# Substitutions in a minibinder against toxin YoeB

YoeB is the ribonuclease toxin of a bacterial toxin–antitoxin pair. The site considered here spans part of its β-sheet, the neighboring loops and an acidic patch on a helix.

Target sequence: MNITFTNDSWNEYLYWQKTDKQILKKINQLLNDIKRTPFSGIGKPEPLKFELSGCWSRRITNEHRLVYEVTEYSIVVISCKYHY

Starting design, a helical minibinder of 93 residues: MTREERNASIAIQLFIFQVRLERRVPPDSQIARALSLLIAYVRRELDEDPGGFSIEDFRAYAEGPVGEAYAALRQTPEGQDLEDYLDKLARMQ

The predicted pose of the binder on its target:
């Protein structure tokens, strides 16, 4: 299963790469776990409630979430910054 | 829900809609333009003052400066879901 970034999520990933290596390390850990088990695992996976089927979040920190969509062939990273 | 959390949730909603709609609409469409402008607005606000805009501020921007492009977005299921979500958030204040 492939991991795909959008332009926005890739820029957020690069932001973390430049500004906070520990957050980047956590994001990488979460992405590896998502590839293995998309709907369960570390970071308190929760489905998004705004009726977006296949969209999930996992906790990076108290302040930031990793939001991703699960498709038949890929995991699309929507955002890796912001809390909601 | 704090104002910061509310505002971030609007941004995430727009990001998801952009991913979904880019598969279905031309990149030069009014729908794509509306999402791009709304995302730019919300990202700027979140970077400068995460709790600084109200639902009314967001709607004023969408209906004014975004204008016809937002009218086009509202005709999509995603735009209708956004309006429903904004109504829900407004009732929670």
């Amino acid at each position: 299963m492939n991991i795909t970034f959008t332009n926005d999520s890739w820029n957020e990933y690069l932001y973390w790469q430049k500004t906070d290596k520990q957050i980047l390390k956590k994001i990488n850990q979460l992405l590896n776990d998502i590839k293995r088990t998309p709907f369960s695992g570390i970071g308190k996976p929760e489905p998004l409630k705004f009726e977006l089927s296949g969209c999930w979040s996992r906790r990076i920190t108290n302040e930031h979430r990793l939001v991703y969509e699960v498709t038949e062939y890929s995991i699309v990273v929507i955002s890796c910054k912001y809390h909601y | 829900m704090t104002r910061e959390e509310r505002n971030a949730s609007i941004a995430i909603q727009l990001f998801i809609f952009q991913v979904r709609l880019e598969r279905r609409v031309p990149p030069d469409s009014q729908i794509a333009r509306a999402l791009s402008l709304l995302i730019a607005y919300v990202r700027r606000e979140l970077d400068e003052d995460p709790g600084g805009f109200s639902i009314e501020d967001f709607r004023a921007y969408a209906e004014g400066p975004v204008g016809e492009a937002y009218a086009a977005l509202r005709q999509t299921p995603e735009g209708q879901d956004l309006e429903d979500y904004l109504d829900k958030l407004a009732r929670m204040q």

The binder's first helix lies across target strand residues Cys55, Val67, Glu69, Ile78 and Ser79. Its second helix reaches target Asp8, Glu12 and Tyr82, and its fifth meets the loop carrying target Phe50. All structures are models, and all binding outcomes are predicted from them rather than measured. Each variant is made from the best design so far, the incumbent, and compared with it.

## 1. Phe15Tyr

Phe15Tyr is about level with the incumbent by the score and is not kept. On the first helix, phenylalanine rests against target Ser79 and Tyr82. Tyrosine keeps Ser79 and trades Tyr82 for Asp8 and Ile78, apparently an even exchange.

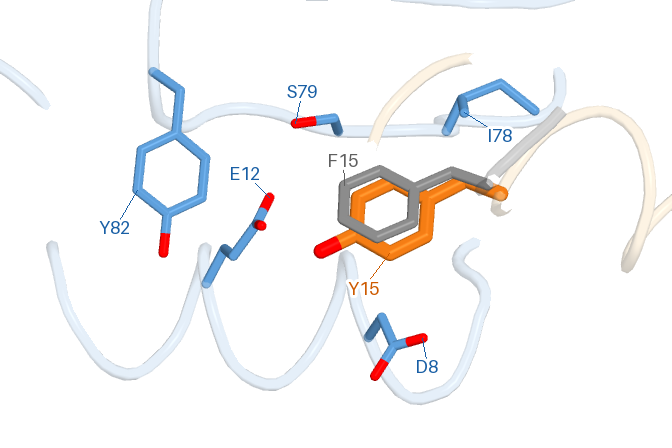
Phe15Tyr, with the old side chain in gray, the new one in orange, and target residues including Asp8, Ile78, Ser79 and Tyr82 in blue. Each close-up shows one of several predicted models, with close polar atoms joined by dashes; some don't hold up in repeat predictions, and the text doesn't count them.

## 2. Ile16Tyr

By the score, Ile16Tyr is inferior. Isoleucine sits against Cys55 and Ile78 on the target's sheet, whereas the variant cannot be placed reliably. The larger ring may not fit there.

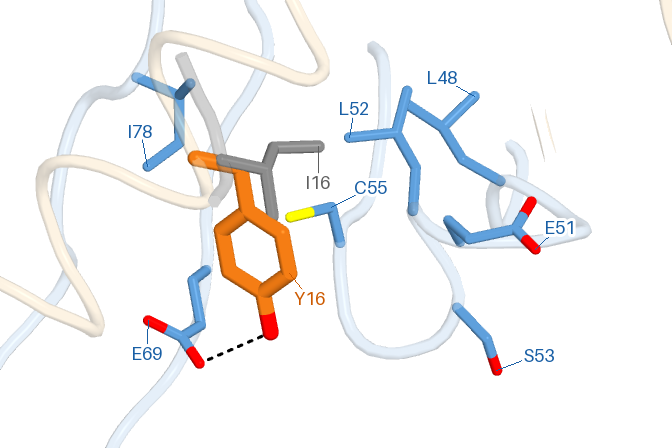
Ile16Tyr near target Leu52, Cys55 and Ile78.

## 3. Arg23Pro

Arg23Pro leaves the score essentially unchanged, and the incumbent stays. Neither residue makes a consistent contact with the target. Proline usually disrupts helices, but may be tolerated this near the end of the first helix.

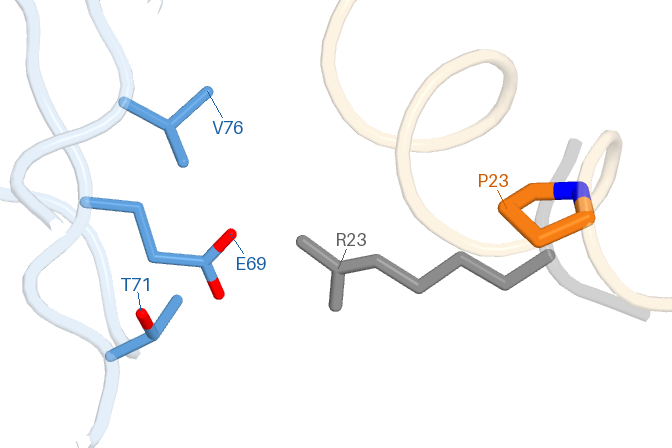
Arg23Pro with target Glu69, Thr71 and Val76.

## 4. Arg43Trp

Arg43Trp is far inferior by the score. From the second helix, arginine forms salt bridges with target Asp8 and Glu12 and a hydrogen bond with Tyr82. The variant has no dependable bound arrangement, plausibly because a bulky neutral ring cannot replace that charge pairing.

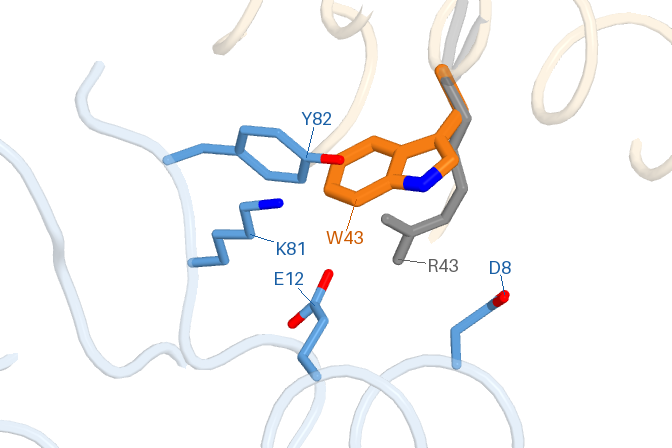
Arg43Trp laid onto the earlier design's pose, beside target Asp8, Glu12 and Tyr82.

## 5. Tyr85Glu

The Tyr85Glu variant is far inferior by the score. Tyrosine on the fifth helix leans on target Phe50, and with glutamate the binder's placement becomes uncertain. A carboxylate is probably a poor partner for that aromatic ring.

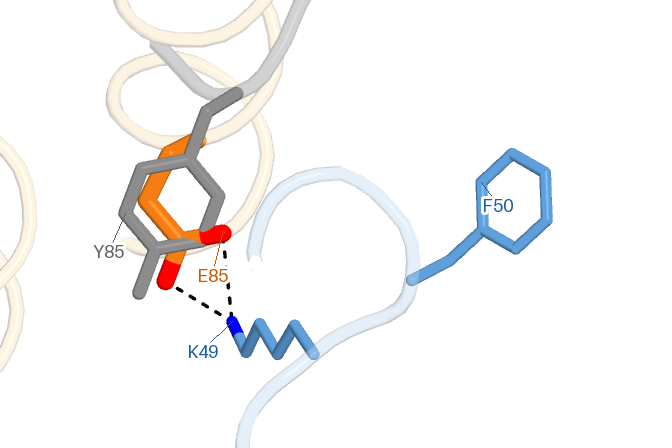
Tyr85Glu beside target Lys49 and Phe50.

## 6. Arg43Tyr

Arg43Tyr is also far inferior by the score. No convincing complex emerges once arginine's links to target Asp8, Glu12 and Tyr82 are removed. Tyrosine, like tryptophan, can donate a hydrogen bond, so the shared loss of charge is a likely cause.

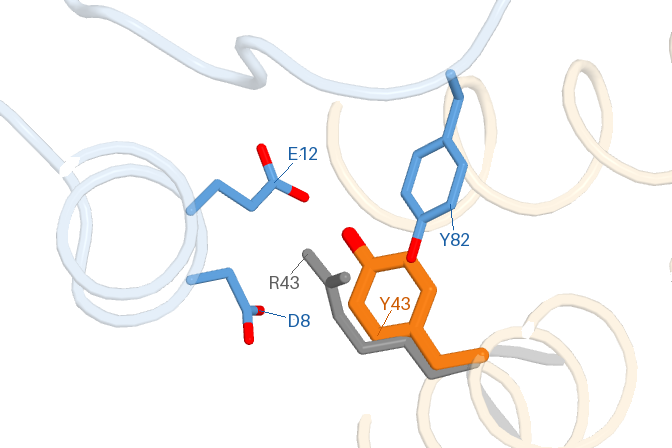
Arg43Tyr superimposed on the earlier design's pose, with target Asp8, Glu12 and Tyr82.

## 7. Arg23Ala

With Arg23Ala, the design is inferior by the score. The arginine has no regular partner on the target, yet the alanine variant lacks a reliable pose. The contacts do not explain why alanine fares worse than proline.

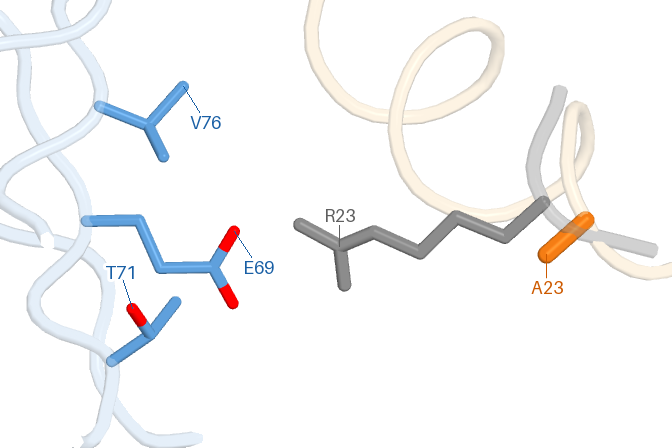
Arg23Ala with target Glu69, Thr71 and Val76.

## 8. Phe15Arg

Phe15Arg is far superior by the score and becomes the incumbent. Phenylalanine's packing against target Ser79 and Tyr82 gives way to contact with Asp8 and Ile78, a salt bridge with Glu12 and a hydrogen bond to the Ile78 backbone. Binder Arg43 gives up its own bridge to target Glu12. Since tyrosine also reaches Asp8 and Ile78 without benefit, the gain probably comes from arginine's charge and hydrogen bonding.

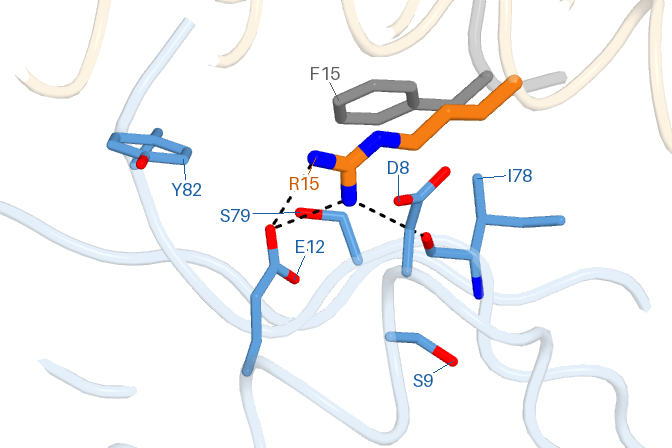
Phe15Arg among target Asp8, Glu12, Ile78 and Ser79.

## 9. Tyr85Leu

Tyr85Leu is inferior by the score. In the new incumbent, tyrosine lies against target Glu51, which leucine only grazes. Binder Arg15 and Arg20 gain hydrogen bonds, though Arg15 loses contact with target Asp8. Leucine may be too short to cover this loop.

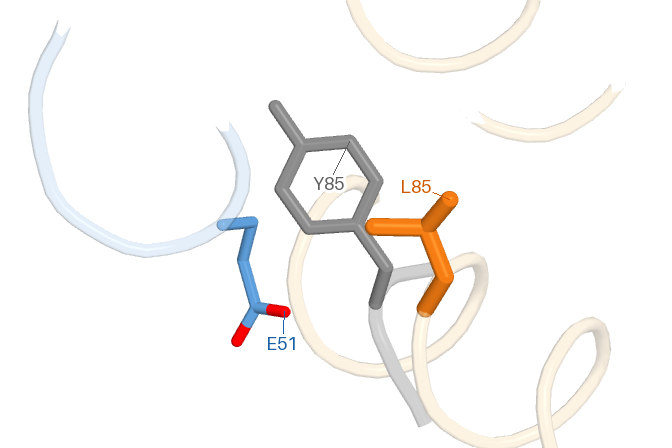
Tyr85Leu beside target Glu51, with the old binder laid onto the new pose.

## 10. Arg20Met

By the score, Arg20Met is inferior. This first-helix arginine pairs with target Glu69 and donates a hydrogen bond to the Ser53 backbone. Methionine still touches Ser53 but makes neither polar interaction, which likely accounts for the decline.

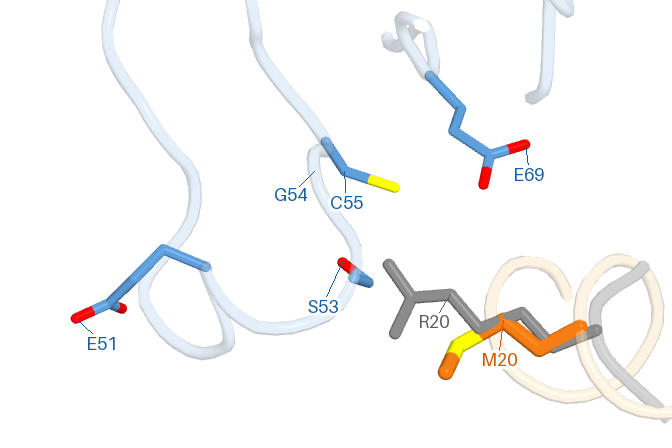
Arg20Met near target Ser53 and Glu69.

## 11. Ile12Met

The Ile12Met variant is inferior by the score. On the first helix, isoleucine contacts target Val67 and Tyr84, while methionine keeps Val67 and exchanges Tyr84 for Ser79. Binder Val19 also loses target Ile78. A flexible, unbranched chain may seat the helix less well.

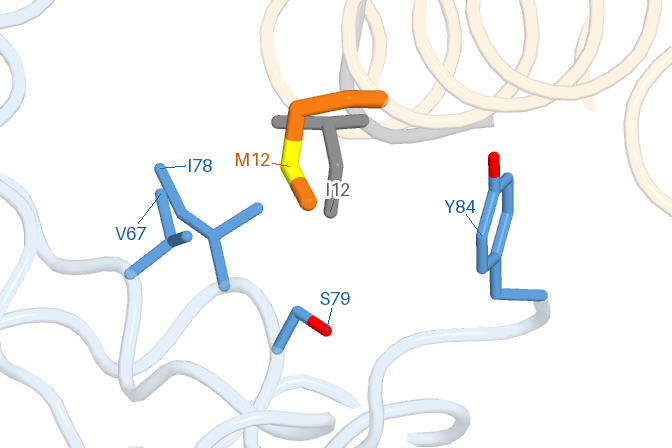
Ile12Met among target Val67, Ser79 and Tyr84.

## 12. Gln13Pro

Gln13Pro is inferior by the score. Glutamine touches target Glu51 and Leu52 and forms a hydrogen bond with the Glu51 backbone. Proline retains only Leu52, although binder Phe17 now reaches both residues. Lacking a backbone amide hydrogen, proline probably strains the middle of the first helix.

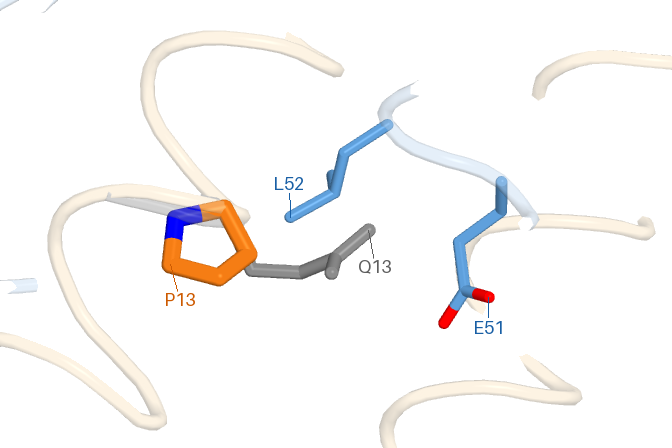
Gln13Pro beside target Glu51 and Leu52.

## 13. Arg15His

Arg15His makes the design far inferior by the score. Histidine still meets target Asp8 and Ile78 and adds a hydrogen bond to Asp8, but loses the Glu12 salt bridge and the bond to the Ile78 backbone. As it is shorter and mostly neutral, this again suggests a need for reach and positive charge.

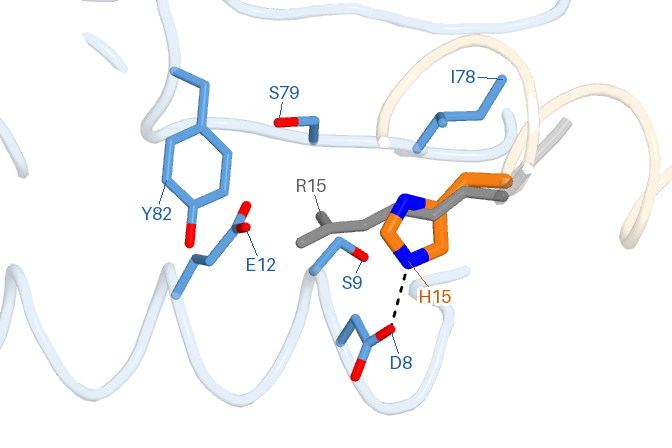
Arg15His among target Asp8, Glu12 and Ile78.

## 14. Arg20Leu

By the score, Arg20Leu is far inferior. Without arginine's bonds to target Ser53 and Glu69, the binder has no well-defined placement. Leucine may fare worse than methionine because its branched chain adapts less easily to this polar spot.

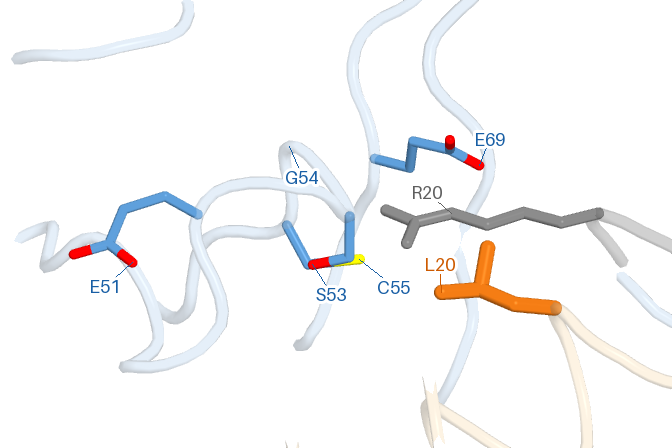
Arg20Leu near target Ser53 and Glu69.

## 15. Gln18Lys

Gln18Lys is superior by the score and joins Phe15Arg in the incumbent. Glutamine on the first helix only brushes target Asp8, whereas lysine forms a salt bridge with it. Binder Val19 also picks up target Thr6. The acidic patch appears to welcome another positive charge.

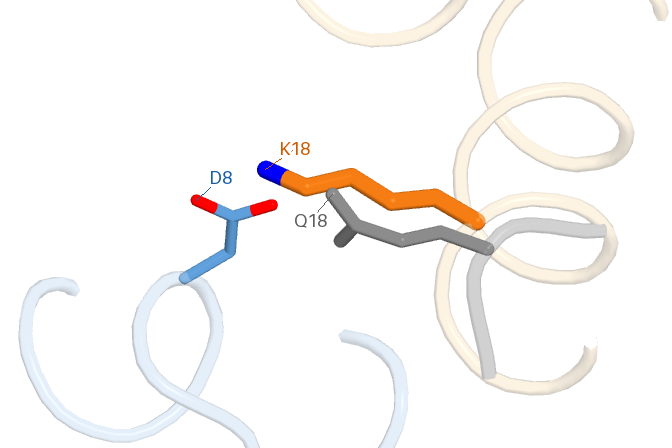
Gln18Lys beside target Asp8.

## 16. Ile12Gln

Ile12Gln is far inferior by the score. Glutamine keeps isoleucine's contacts with target Leu48, Val67 and Tyr84 and even adds a hydrogen bond to the Tyr84 backbone, while binder Arg15 loses its packing against target Ile78. Stripping water from an amide among nonpolar neighbors probably costs more than the new bond repays.

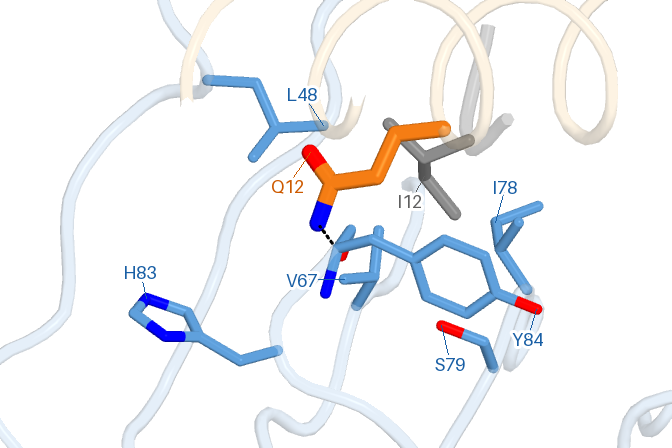
Ile12Gln among target Leu48, Val67 and Tyr84.

## 17. Gln13Ala

Gln13Ala is far superior by the score and is carried forward. In the design it replaces, glutamine only skims target Leu48, Leu52 and Ser53. Alanine settles against Leu52, as do binder Ile16 and Phe17, and Phe17 also meets target Glu51. Contacts elsewhere with target Thr6, Leu48 and Phe50 drop away. A small side chain may let the helix fit more closely to the loop. Proline draws in Phe17 too, but alanine presumably does so without straining the helix.

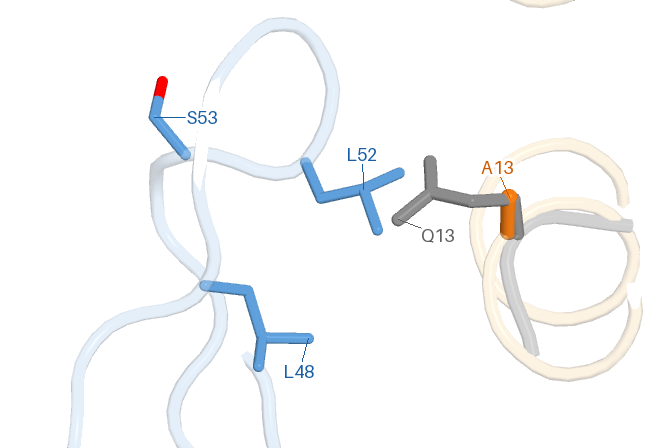
Gln13Ala near target Leu48, Leu52 and Ser53.

## 18. Arg20Met

Repeated on this incumbent, Arg20Met is far inferior by the score. Arginine now bonds to the backbones of both target Glu51 and Ser53 while pairing with Glu69, which methionine scarcely reaches. Binder Asp84 and Tyr85 also lose contact with target Glu51. The penalty may be larger than before because arginine has more to lose here.

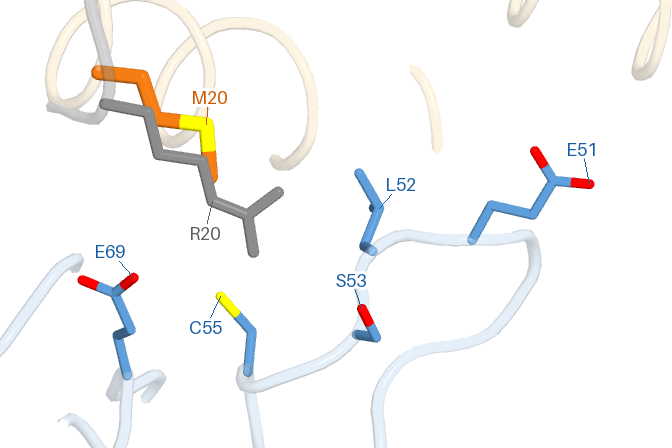
Arg20Met with target Glu51, Ser53 and Glu69.

## 19. Ile16His

The Ile16His variant is far inferior by the score. Isoleucine fits among target Leu52, Cys55 and Ile78. Histidine loses Ile78, and binder Phe17 and Arg20 shed contacts with the target loop. Together with the tyrosine result, this suggests that rings bearing polar groups suit the position poorly.

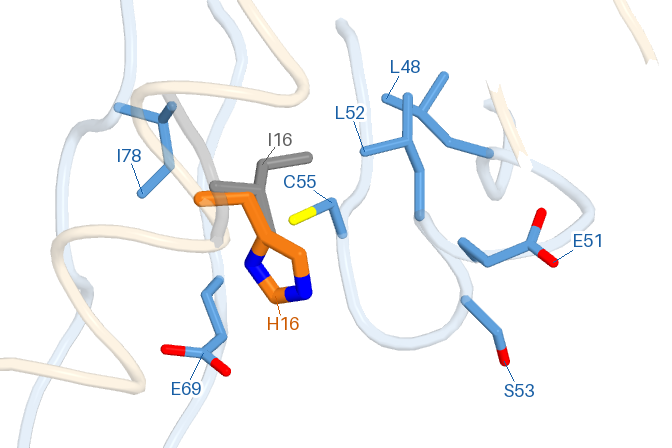
Ile16His among target Leu52, Cys55 and Ile78.

## What YoeB wants from a binder

The best design is Gln13Ala + Phe15Arg + Gln18Lys. It is far superior to the start by the score, and its interface is predicted with confidence.

Final sequence: MTREERNASIAIALRIFKVRLERRVPPDSQIARALSLLIAYVRRELDEDPGGFSIEDFRAYAEGPVGEAYAALRQTPEGQDLEDYLDKLARMQ

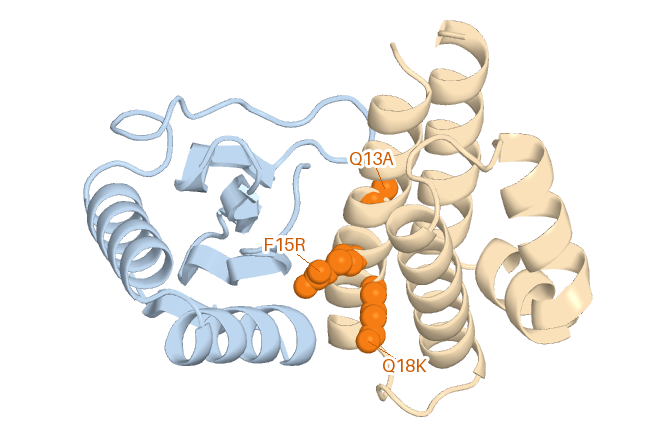
The whole final complex, with the target pale blue, the binder pale orange and the side chains of Gln13Ala + Phe15Arg + Gln18Lys as orange spheres.

The predictions favor a helix with a compact nonpolar center. Binder Ile12 covers target Val67 and Tyr84, and binder Ile16 meets target Leu52, Cys55 and Ile78. Between them, position 13 does best with a small, helix-friendly alanine.

Around that center, they favor long, positively charged side chains. Binder Arg15 and Arg20 pair with target Glu12 and Glu69, respectively, and each also bonds to the target backbone. Lysine is preferred to glutamine at binder position 18, although its bridge to target Asp8 does not persist in the final model. Arginine outperforms aromatic rings at binder position 43, tested only in the starting design, and ends up against target Tyr82 and Tyr84. Binder Arg23 finishes paired with target Glu69, but the evidence for needing it is mixed. On the fifth helix, Tyr85 is favored for covering target Phe50, Glu51 and Leu52.

In the binder, the predictions argue against polar or flexible replacements for Ile12, rings in place of Ile16, proline in the middle of the first helix, neutral residues at positions 15, 20 and 43, and leucine or especially glutamate in place of Tyr85.